Biochemist: The surface we're discussing is a mostly helical face of the DUF2294 domain-containing protein from Leptolyngbyaceae, covered by a nanobody. Residues are numbered straight along each chain as shown, not by an antibody scheme.
Target: MTGSTPTFGQVERTLSQRILALYRAQTGHRLERVTSQIVDHKIVIVLENSVTQPEQLLLGNGKEELAEEIHENLNAVIQPQIRELIEEVVGVSVIDLLSDAKLDTERTGFIALLAEAPRLGDRSGANKNHESRKVS
Starting nanobody: QVQLQESGGGLVQPGGSLRLSCAASGSFSSSDIVGWYRQVPGKERELVATILPGDLTVFADSARGRFTISRGNAKNTVYLQMNNLKPEDTAVYYCWSLGLPRRALQTWGQGTQVTVSS

This is the structural model for those sequences.
Amino acid sequence: MTGSTPTFGQVERTLSQRILALYRAQTGHRLERVTSQIVDHKIVIVLENSVTQPEQLLLGNGKEELAEEIHENLNAVIQPQIRELIEEVVGVSVIDLLSDAKLDTERTGFIALLAEAPRLGDRSGANKNHESRKVS
Amino acid sequence: QVQLQESGGGLVQPGGSLRLSCAASGSFSSSDIVGWYRQVPGKERELVATILPGDLTVFADSARGRFTISRGNAKNTVYLQMNNLKPEDTAVYYCWSLGLPRRALQTWGQGTQVTVSS
């Protein structure tokens, strides 16, 4: 098991897959898609279909404040694990992890600020423009 | 830690009633969310009823008006009363709990079959 440096795309896909698995393990809920993109010293993560069935049921019954409260409690359990997972997969410390959610559109976003830009990629040359790569 | 065991499933005619019970190996915490999912083979599980802290109950549209959910006097039991059953209610019913606020730990029972046959 030697020695190639993973590409940005490989790391982004691994992170997305690990986050999807984490959510399923912690909530039983299957996200539709996780998109992860590394940009300089930051990682942008978007979760699609991130509102669990209990939250959806509450929203459909006009209990919006309670749905928000449940979402916040679930997020509080999950965020530290997201931070740890990012550090494990990317190999760089996370200085800060920001998050917000739109329950009505069922999306959750994270922005991780990294201690340094990850040193990745050994194919097709360097990331000379730093243009984002989509992971799907 | 908590283990859930369902009972009360069986065969019933359309229009009939069944009461499902969910027994926890310990006690449900007052902050736990407890509910019932059902699953038809080949489809994803559907949450049909929940009981929340403060005994607030909410139901999916498919169950509203026909099902009720309640806690037993002991803190280890939750009931799903299903009335006016229809063939489309045929499924395996799972008790489910989610521990809040400290841990979003979910627990599932093994399931009990409900069959509504014409």
């Amino acid at each position: 098991m030697t020695g190639s440096t993973p590409t940005f795309g490989q790391v982004e896909r691994t992170l997305s897959q690990r986050i999807l698995a984490l959510y399923r393990a912690q909530t039983g809920h299957r996200l539709e898609r996780v998109t992860s993109q590394i940009v300089d010293h930051k990682i942008v993560i978007v979760l699609e279909n991130s509102v669990t069935q209990p939250e959806q049921l509450l929203l459909g019954n006009g209990k919006e404040e309670l749905a928000e409260e449940i979402h916040e409690n679930l997020n509080a359990v999950i965020q530290p694990q997201i931070r740890e997972l990012i550090e494990e997969v990317v190999g760089v410390s996370v200085i800060d992890l920001l998050s917000d959610a739109k329950l009505d559109t069922e999306r959750t976003g994270f922005i991780a600020l990294l201690a340094e830009a990850p040193r990745l990629g050994d194919r097709s040359g360097a990331n000379k423009n730093h243009e984002s790569r989509k992971v799907s | 830690q908590v283990q859930l065991q369902e009972s009360g499933g069986g065969l019933v005619q359309p229009g009939g009633s069944l009461r499902l019970s969910c027994a926890a190996s310990g006690s449900f915490s007052s902050s736990d969310i407890v509910g019932w999912y059902r699953q038809v083979p080949g489809k994803e599980r559907e949450l049909v009823a929940t009981i929340l802290p403060g005994d607030l109950t909410v139901f999916a549209d498919s169950a509203r008006g026909r099902f009720t959910i309640s806690r037993g006097n002991a803190k280890n039991t939750v009931y799903l009363q299903m009335n006016n059953l229809k063939p489309e209610d045929t499924a395996v019913y799972y008790c489910w709990s989610l521990g809040l606020p400290r841990r979003a730990l979910q627990t599932w029972g093994q399931g009990t079959q409900v069959t509504v046959s014409s």
What does the nanobody rest on?

Structural biologist: A greasy strip with polar edges. On the target, Pro54, Leu57, Leu58, Ile70 and Leu74 supply most of the hydrophobic surface, with Gln53, Asn61 and Asn73 among them and Thr27 to one side. On the nanobody, Ile33 of CDR1 sits against Ile70, Leu52 and Val58 of CDR2 cover the Leu57 and Leu58 region, and CDR3 brings Trp96 to Pro54, Leu98 to Leu74, and Leu100 to Ile70 and Asn73. In the framework, Leu47 lies over Gln53, Pro54 and Leu57, and the backbones of Arg45 and Leu47 hydrogen-bond to Gln53. Everything here, structures and rankings alike, is computed; nothing has been measured at the bench.

Biochemist: Begin in CDR3 with L98F. The leucine rests on the target's Leu74. What does a phenylalanine do there?

Structural biologist: Computed binding goes down, so the starting design stays the current lead. The mutant has no reliably predicted placement, which leaves no new contacts to read. The likely reason is size: an aromatic ring is bulkier than leucine and may not fit the same space.

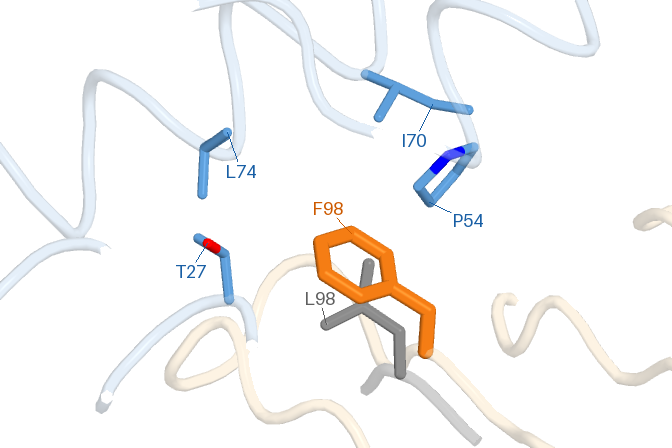
Close-up of L98F, with the old side chain in gray, the new one in orange and the target's Thr27, Pro54, Ile70 and Leu74 in blue. Only one of the repeated predictions is pictured each time, with dashes for its possible hydrogen bonds; a bond that most other predictions lack is treated as absent in the text.

Biochemist: Now L56F in CDR2. The leucine only grazes the target's Lys63.

Structural biologist: No real change; the mutant ranks level with the current lead, and the swap isn't carried forward. Phe56 makes the same glancing contact with Lys63. Elsewhere, the nanobody's Glu44 forms a salt bridge with the target's Arg30, but the ranking doesn't move with it. A larger greasy group probably has little to offer a charged lysine.

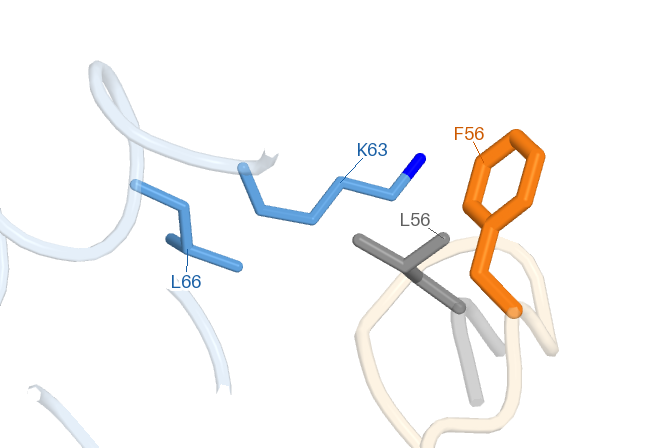
Close-up of L56F, with the target's Lys63 and Leu66 drawn.

Biochemist: Also in CDR2, L52I. That leucine lies against the target's Leu58.

Structural biologist: This mutant scores above the starting design and becomes the current lead, so Ile52 is carried forward. It keeps Leu58 and also reaches Lys63 and Leu66. Ile33 now touches Leu66 too, and the side chain of Gln106 hydrogen-bonds to the backbone of Thr27. Leucine and isoleucine are equally greasy and equal in size, so the gain presumably comes from the different branching, which seems to suit this spot.

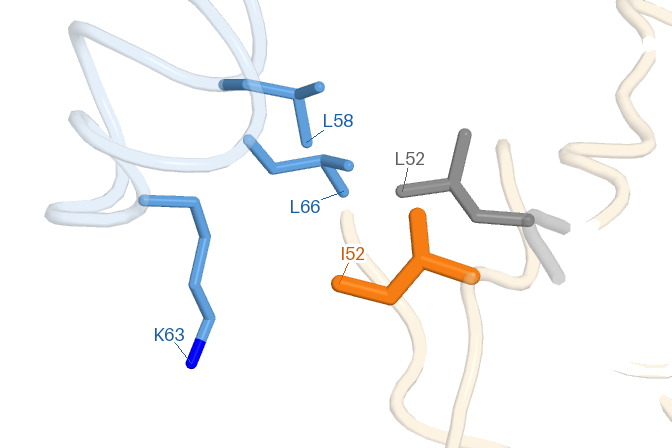
Close-up of L52I, with the target's Leu58, Lys63 and Leu66 drawn.

Biochemist: On that lead, I33E in CDR1. The isoleucine sits between the target's Leu66 and Ile70.

Structural biologist: Computed binding goes down a long way, and Ile33 stays. The predicted complex is no longer dependable, so Glu33 has no contacts worth describing. An acid placed where two greasy residues had a greasy partner would likely pay a heavy price for losing water.

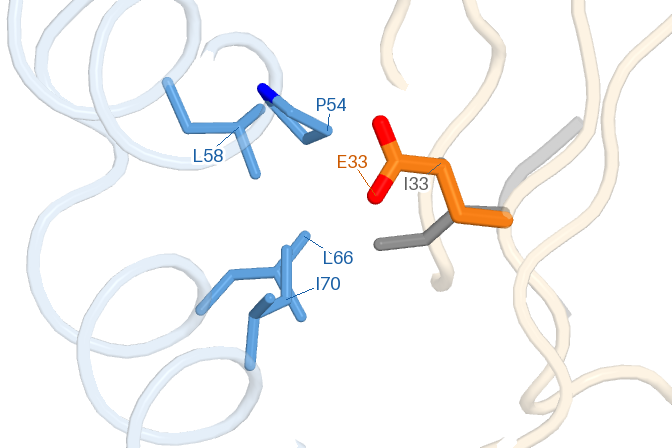
Close-up of I33E, laid onto the earlier design's pose, with the target's Pro54, Leu58, Leu66 and Ile70 drawn.

Biochemist: T50D next, in CDR2. The threonine has just a light touch on the target's Leu57.

Structural biologist: The mutant ranks far lower, and Thr50 is kept. Again the prediction doesn't settle on a trustworthy pose. Thr50 contributes little contact itself, but it lies close to leucine, and a negative charge is probably unwelcome there.

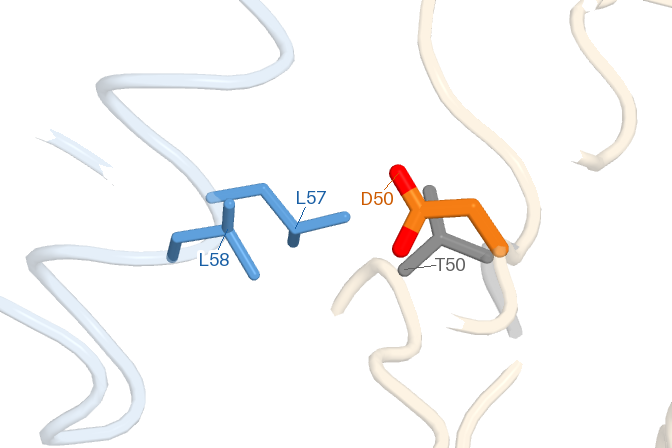
Close-up of T50D, laid onto the earlier design's pose, with the target's Leu57 and Leu58 drawn.

Biochemist: Then R102D in CDR3, which reverses a charge. The arginine makes slight contact with the target's Asn73.

Structural biologist: It scores far below the current lead, so Arg102 remains. Asp102 holds no lasting contact with the target, and the neighbourhood loosens: Ile33 lets go of Leu66, and Ala104 lets go of Asn73. The charge reversal may be to blame, but the contacts don't show how.

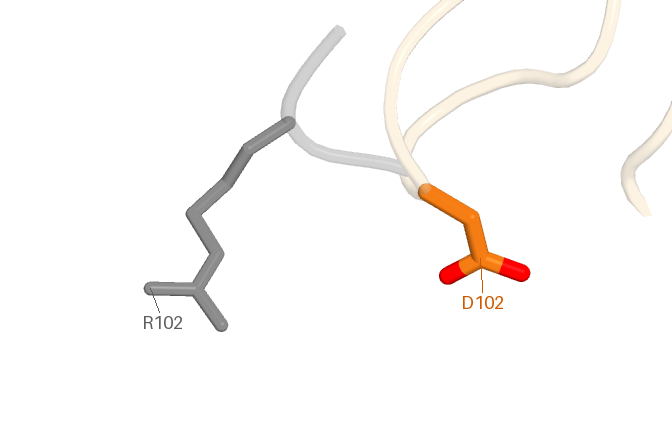
Close-up of R102D, with the old binder laid onto the new pose and no target residue close enough to be drawn.

Biochemist: V58Y, back in CDR2? The valine lies against the target's Leu57 and Asn61.

Structural biologist: A large drop in computed binding, and Val58 stays. There's no firm predicted pose for the tyrosine. It is much bulkier than valine, so crowding against Leu57 and Asn61 is the likeliest reading.

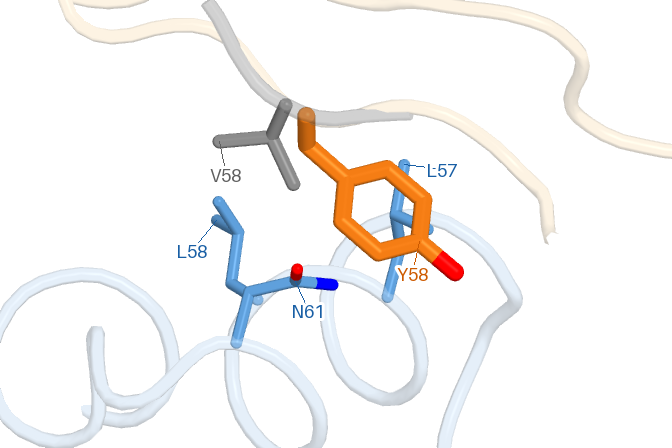
Close-up of V58Y, laid onto the earlier design's pose, with the target's Leu57, Leu58 and Asn61 drawn.

Biochemist: Two swaps together now: S29A in CDR1 and P101R in CDR3. Ser29 has no lasting contact with the target, and Pro101 brushes Asn73.

Structural biologist: The double mutant ranks higher and becomes the current lead, carrying Ala29 and Arg101 forward with Ile52. Yet neither new side chain shows a steady contact with the target in this prediction. The contacts don't explain the gain, and since the swaps arrive together, neither can claim it.

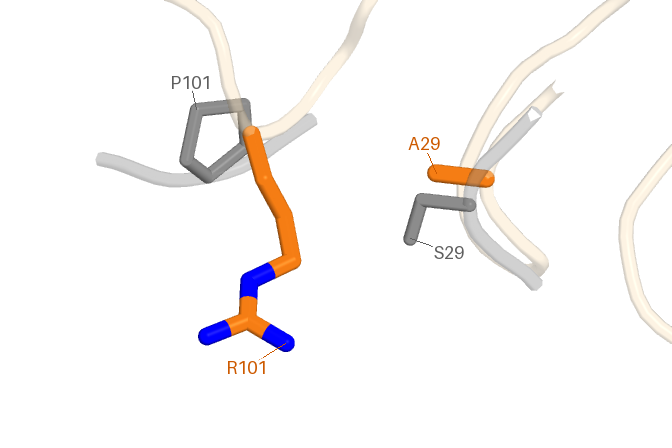
Close-up of P101R and S29A, with no target residue close enough to be drawn.

Biochemist: Q106S, late in CDR3. The glutamine's side chain hydrogen-bonds to the backbone of the target's Thr27.

Structural biologist: Computed binding falls steeply, and Gln106 is retained. Ser106 does find a hydrogen bond, from its side chain to the backbone of Gln26, and it rests on that residue as well, but the whole pose shifts. Leu98 picks up Leu74 and Trp108 picks up Gly28, while Ile33 loses Leu66, Ile52 loses Lys63 and Val58 loses Asn61. Serine is shorter than glutamine, so it probably can't span the same gap with the nanobody in its original place.

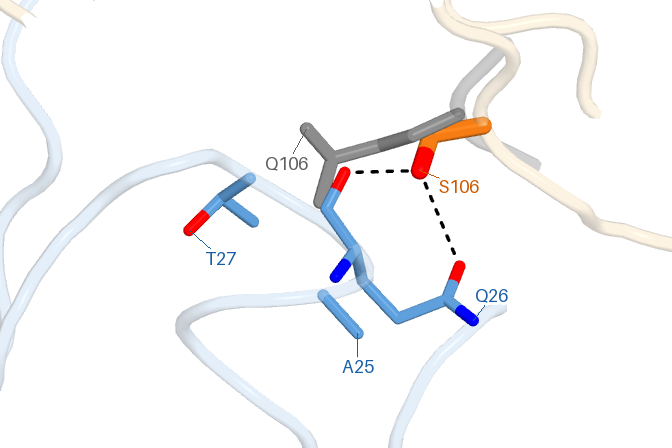
Close-up of Q106S, with the old binder laid onto the new pose and the target's Ala25, Gln26 and Thr27 drawn.

Biochemist: Position 56 again, this time L56D. In the current lead it's still a leucine skimming Lys63.

Structural biologist: This one scores above the lead and replaces it, so Asp56 joins Ile52, Ala29 and Arg101. Asp56 forms a salt bridge with the target's Lys63. Opposite charges are the natural explanation, and that fits the flat result for phenylalanine, which has no charge to offer.

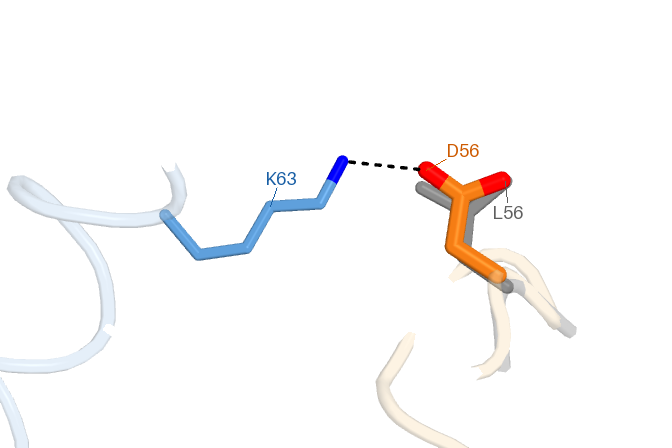
Close-up of L56D, with the target's Lys63 drawn.

Biochemist: How about A104P in CDR3? The alanine touches the target's Asn73 and Leu74.

Structural biologist: The ranking hardly moves, and the lead keeps Ala104. Pro104 has no enduring contact of its own, but the neighbouring Leu105 now meets Asn73, Leu74 and Val77. One greasy residue seems to stand in for another, which would account for the level score.

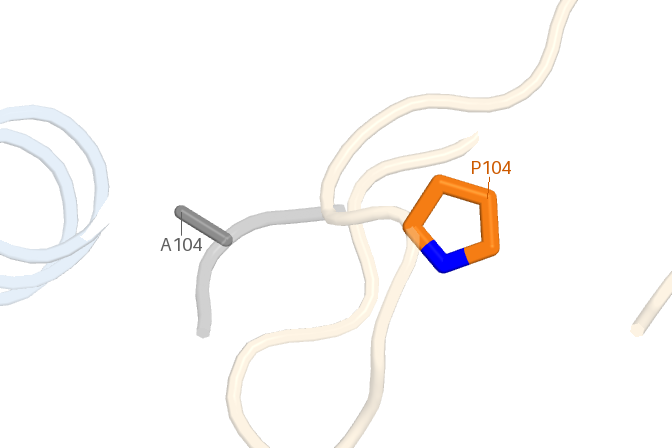
Close-up of A104P, with the old binder laid onto the new pose and no target residue close enough to be drawn.

Biochemist: G99S, also in CDR3. The glycine has no stable contact with the target.

Structural biologist: Level with the lead once more, so Gly99 stays. Ser99 doesn't hold onto the target either. Around it, Arg103 gains Ala76 while Leu100 gives up Asn73, and those small changes may simply offset each other.

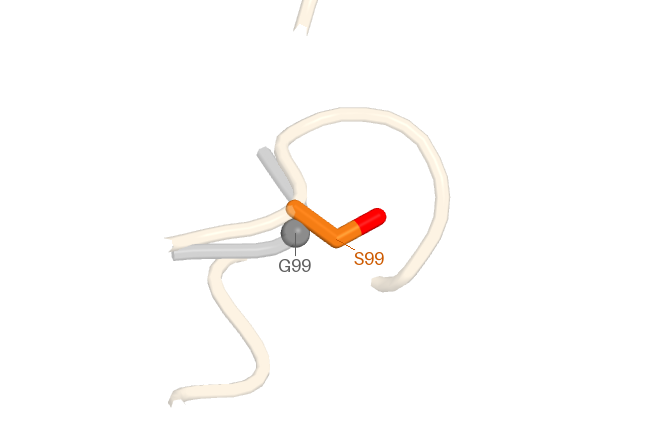
Close-up of G99S, with no target residue close enough to be drawn.

Biochemist: Back to position 98 with L98I. In this lead, the leucine rests on the target's Ile70.

Structural biologist: Computed binding goes down, and Leu98 holds its place. Ile98 has only faint contact with Ile70 and Leu74. Greasiness and size are unchanged, so side-chain shape is the probable issue. Phenylalanine also ranks lower here, which suggests the site is particular about leucine.

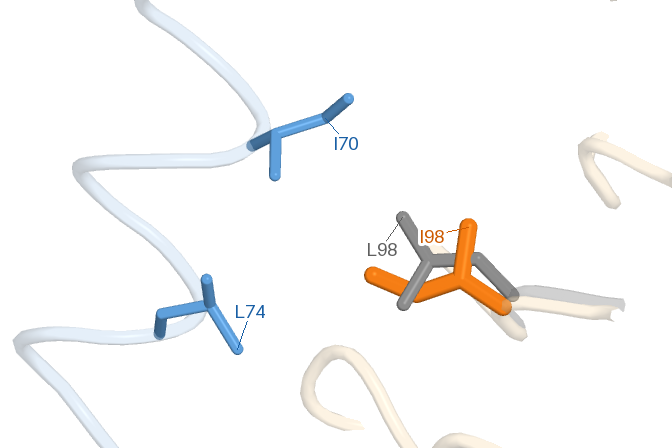
Close-up of L98I, with the target's Ile70 and Leu74 drawn.

Biochemist: R103D is another charge reversal in CDR3. The arginine lies along the target's Val77.

Structural biologist: This time the score stays about where it was, and Arg103 is kept. Asp103 has a weaker hold on Val77. Valine carries no charge, so there's no charge pairing with it to lose, and the contact appears to matter little.

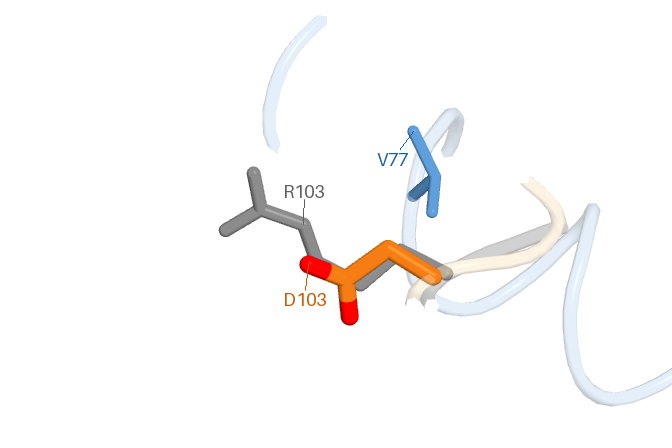
Close-up of R103D, with the target's Val77 drawn.

Biochemist: Another pair: L100I with R103H. Leu100 covers the target's Glu69, Ile70 and Asn73, and Arg103 rests on Val77.

Structural biologist: The double mutant ranks about even with the current lead, and neither swap is adopted. Ile100 trades Asn73 for Leu66 while keeping Glu69 and Ile70. His103 only skims Val77, and Ile33 loses both Leu66 and Ile70. Gains and losses may cancel, but the pair can't tell us what either swap does alone.

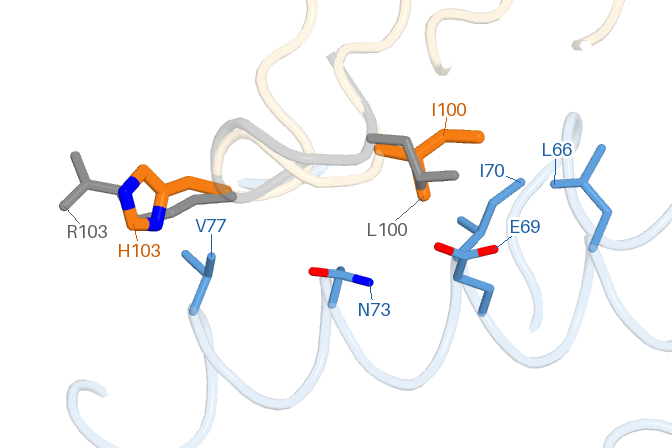
Close-up of L100I and R103H, with the target's Leu66, Glu69, Ile70, Asn73 and Val77 drawn.

Biochemist: So which design stands at the end?

Structural biologist: The one carrying S29A, L52I, L56D and P101R, which ranks far higher than the starting design, with a confidently predicted interface.
Final nanobody: QVQLQESGGGLVQPGGSLRLSCAASGSFASSDIVGWYRQVPGKERELVATIIPGDDTVFADSARGRFTISRGNAKNTVYLQMNNLKPEDTAVYYCWSLGLRRRALQTWGQGTQVTVSS

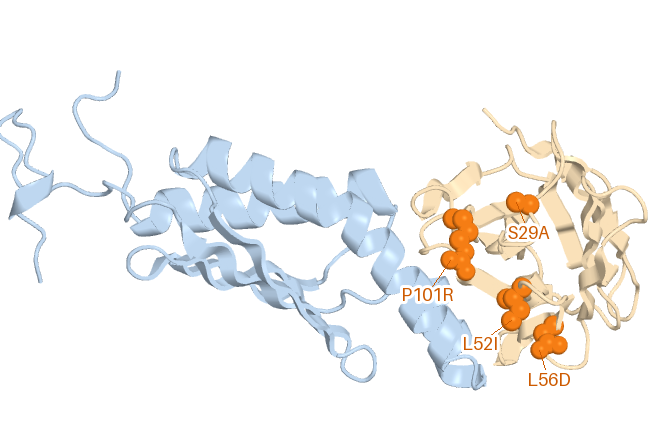
The whole final complex, with the target in pale blue, the binder in pale orange and the side chains that differ from the start as orange spheres.

Biochemist: And what does this target want from a binder?

Structural biologist: First, the predictions favor greasy side chains of the right shape over the helical strip. Position 33 suits isoleucine facing Leu66 and Ile70, and glutamate there is strongly disfavored. Position 52 prefers isoleucine to leucine, while position 98 prefers leucine to isoleucine or phenylalanine. Position 58 favors compact valine over tyrosine beside Leu57 and Asn61.

Second, they favor charge where the target offers a partner. Aspartate at 56 pairs with Lys63, where phenylalanine brings no gain. In the final model Arg101 also forms a salt bridge with Glu69, but that contact wasn't steady when the swap first appeared, and it came in with S29A, so its share of the gain is uncertain.

Third, keep glutamine at 106, whose side chain reaches the backbone of Thr27; serine comes with a shifted pose and a much lower rank. Avoid aspartate at 50 and 102, even though the original residues there touch the target only lightly.

Other places look forgiving: serine at 99, proline at 104 and aspartate at 103 each leave the ranking about level, as does isoleucine at 100 when paired with histidine at 103. Finally, framework Leu47 covers Gln53, Pro54 and Leu57, and it and Arg45 hydrogen-bond to Gln53 through their backbones. Neither was varied, so their importance is inferred from contacts alone, and keeping them is the cautious choice.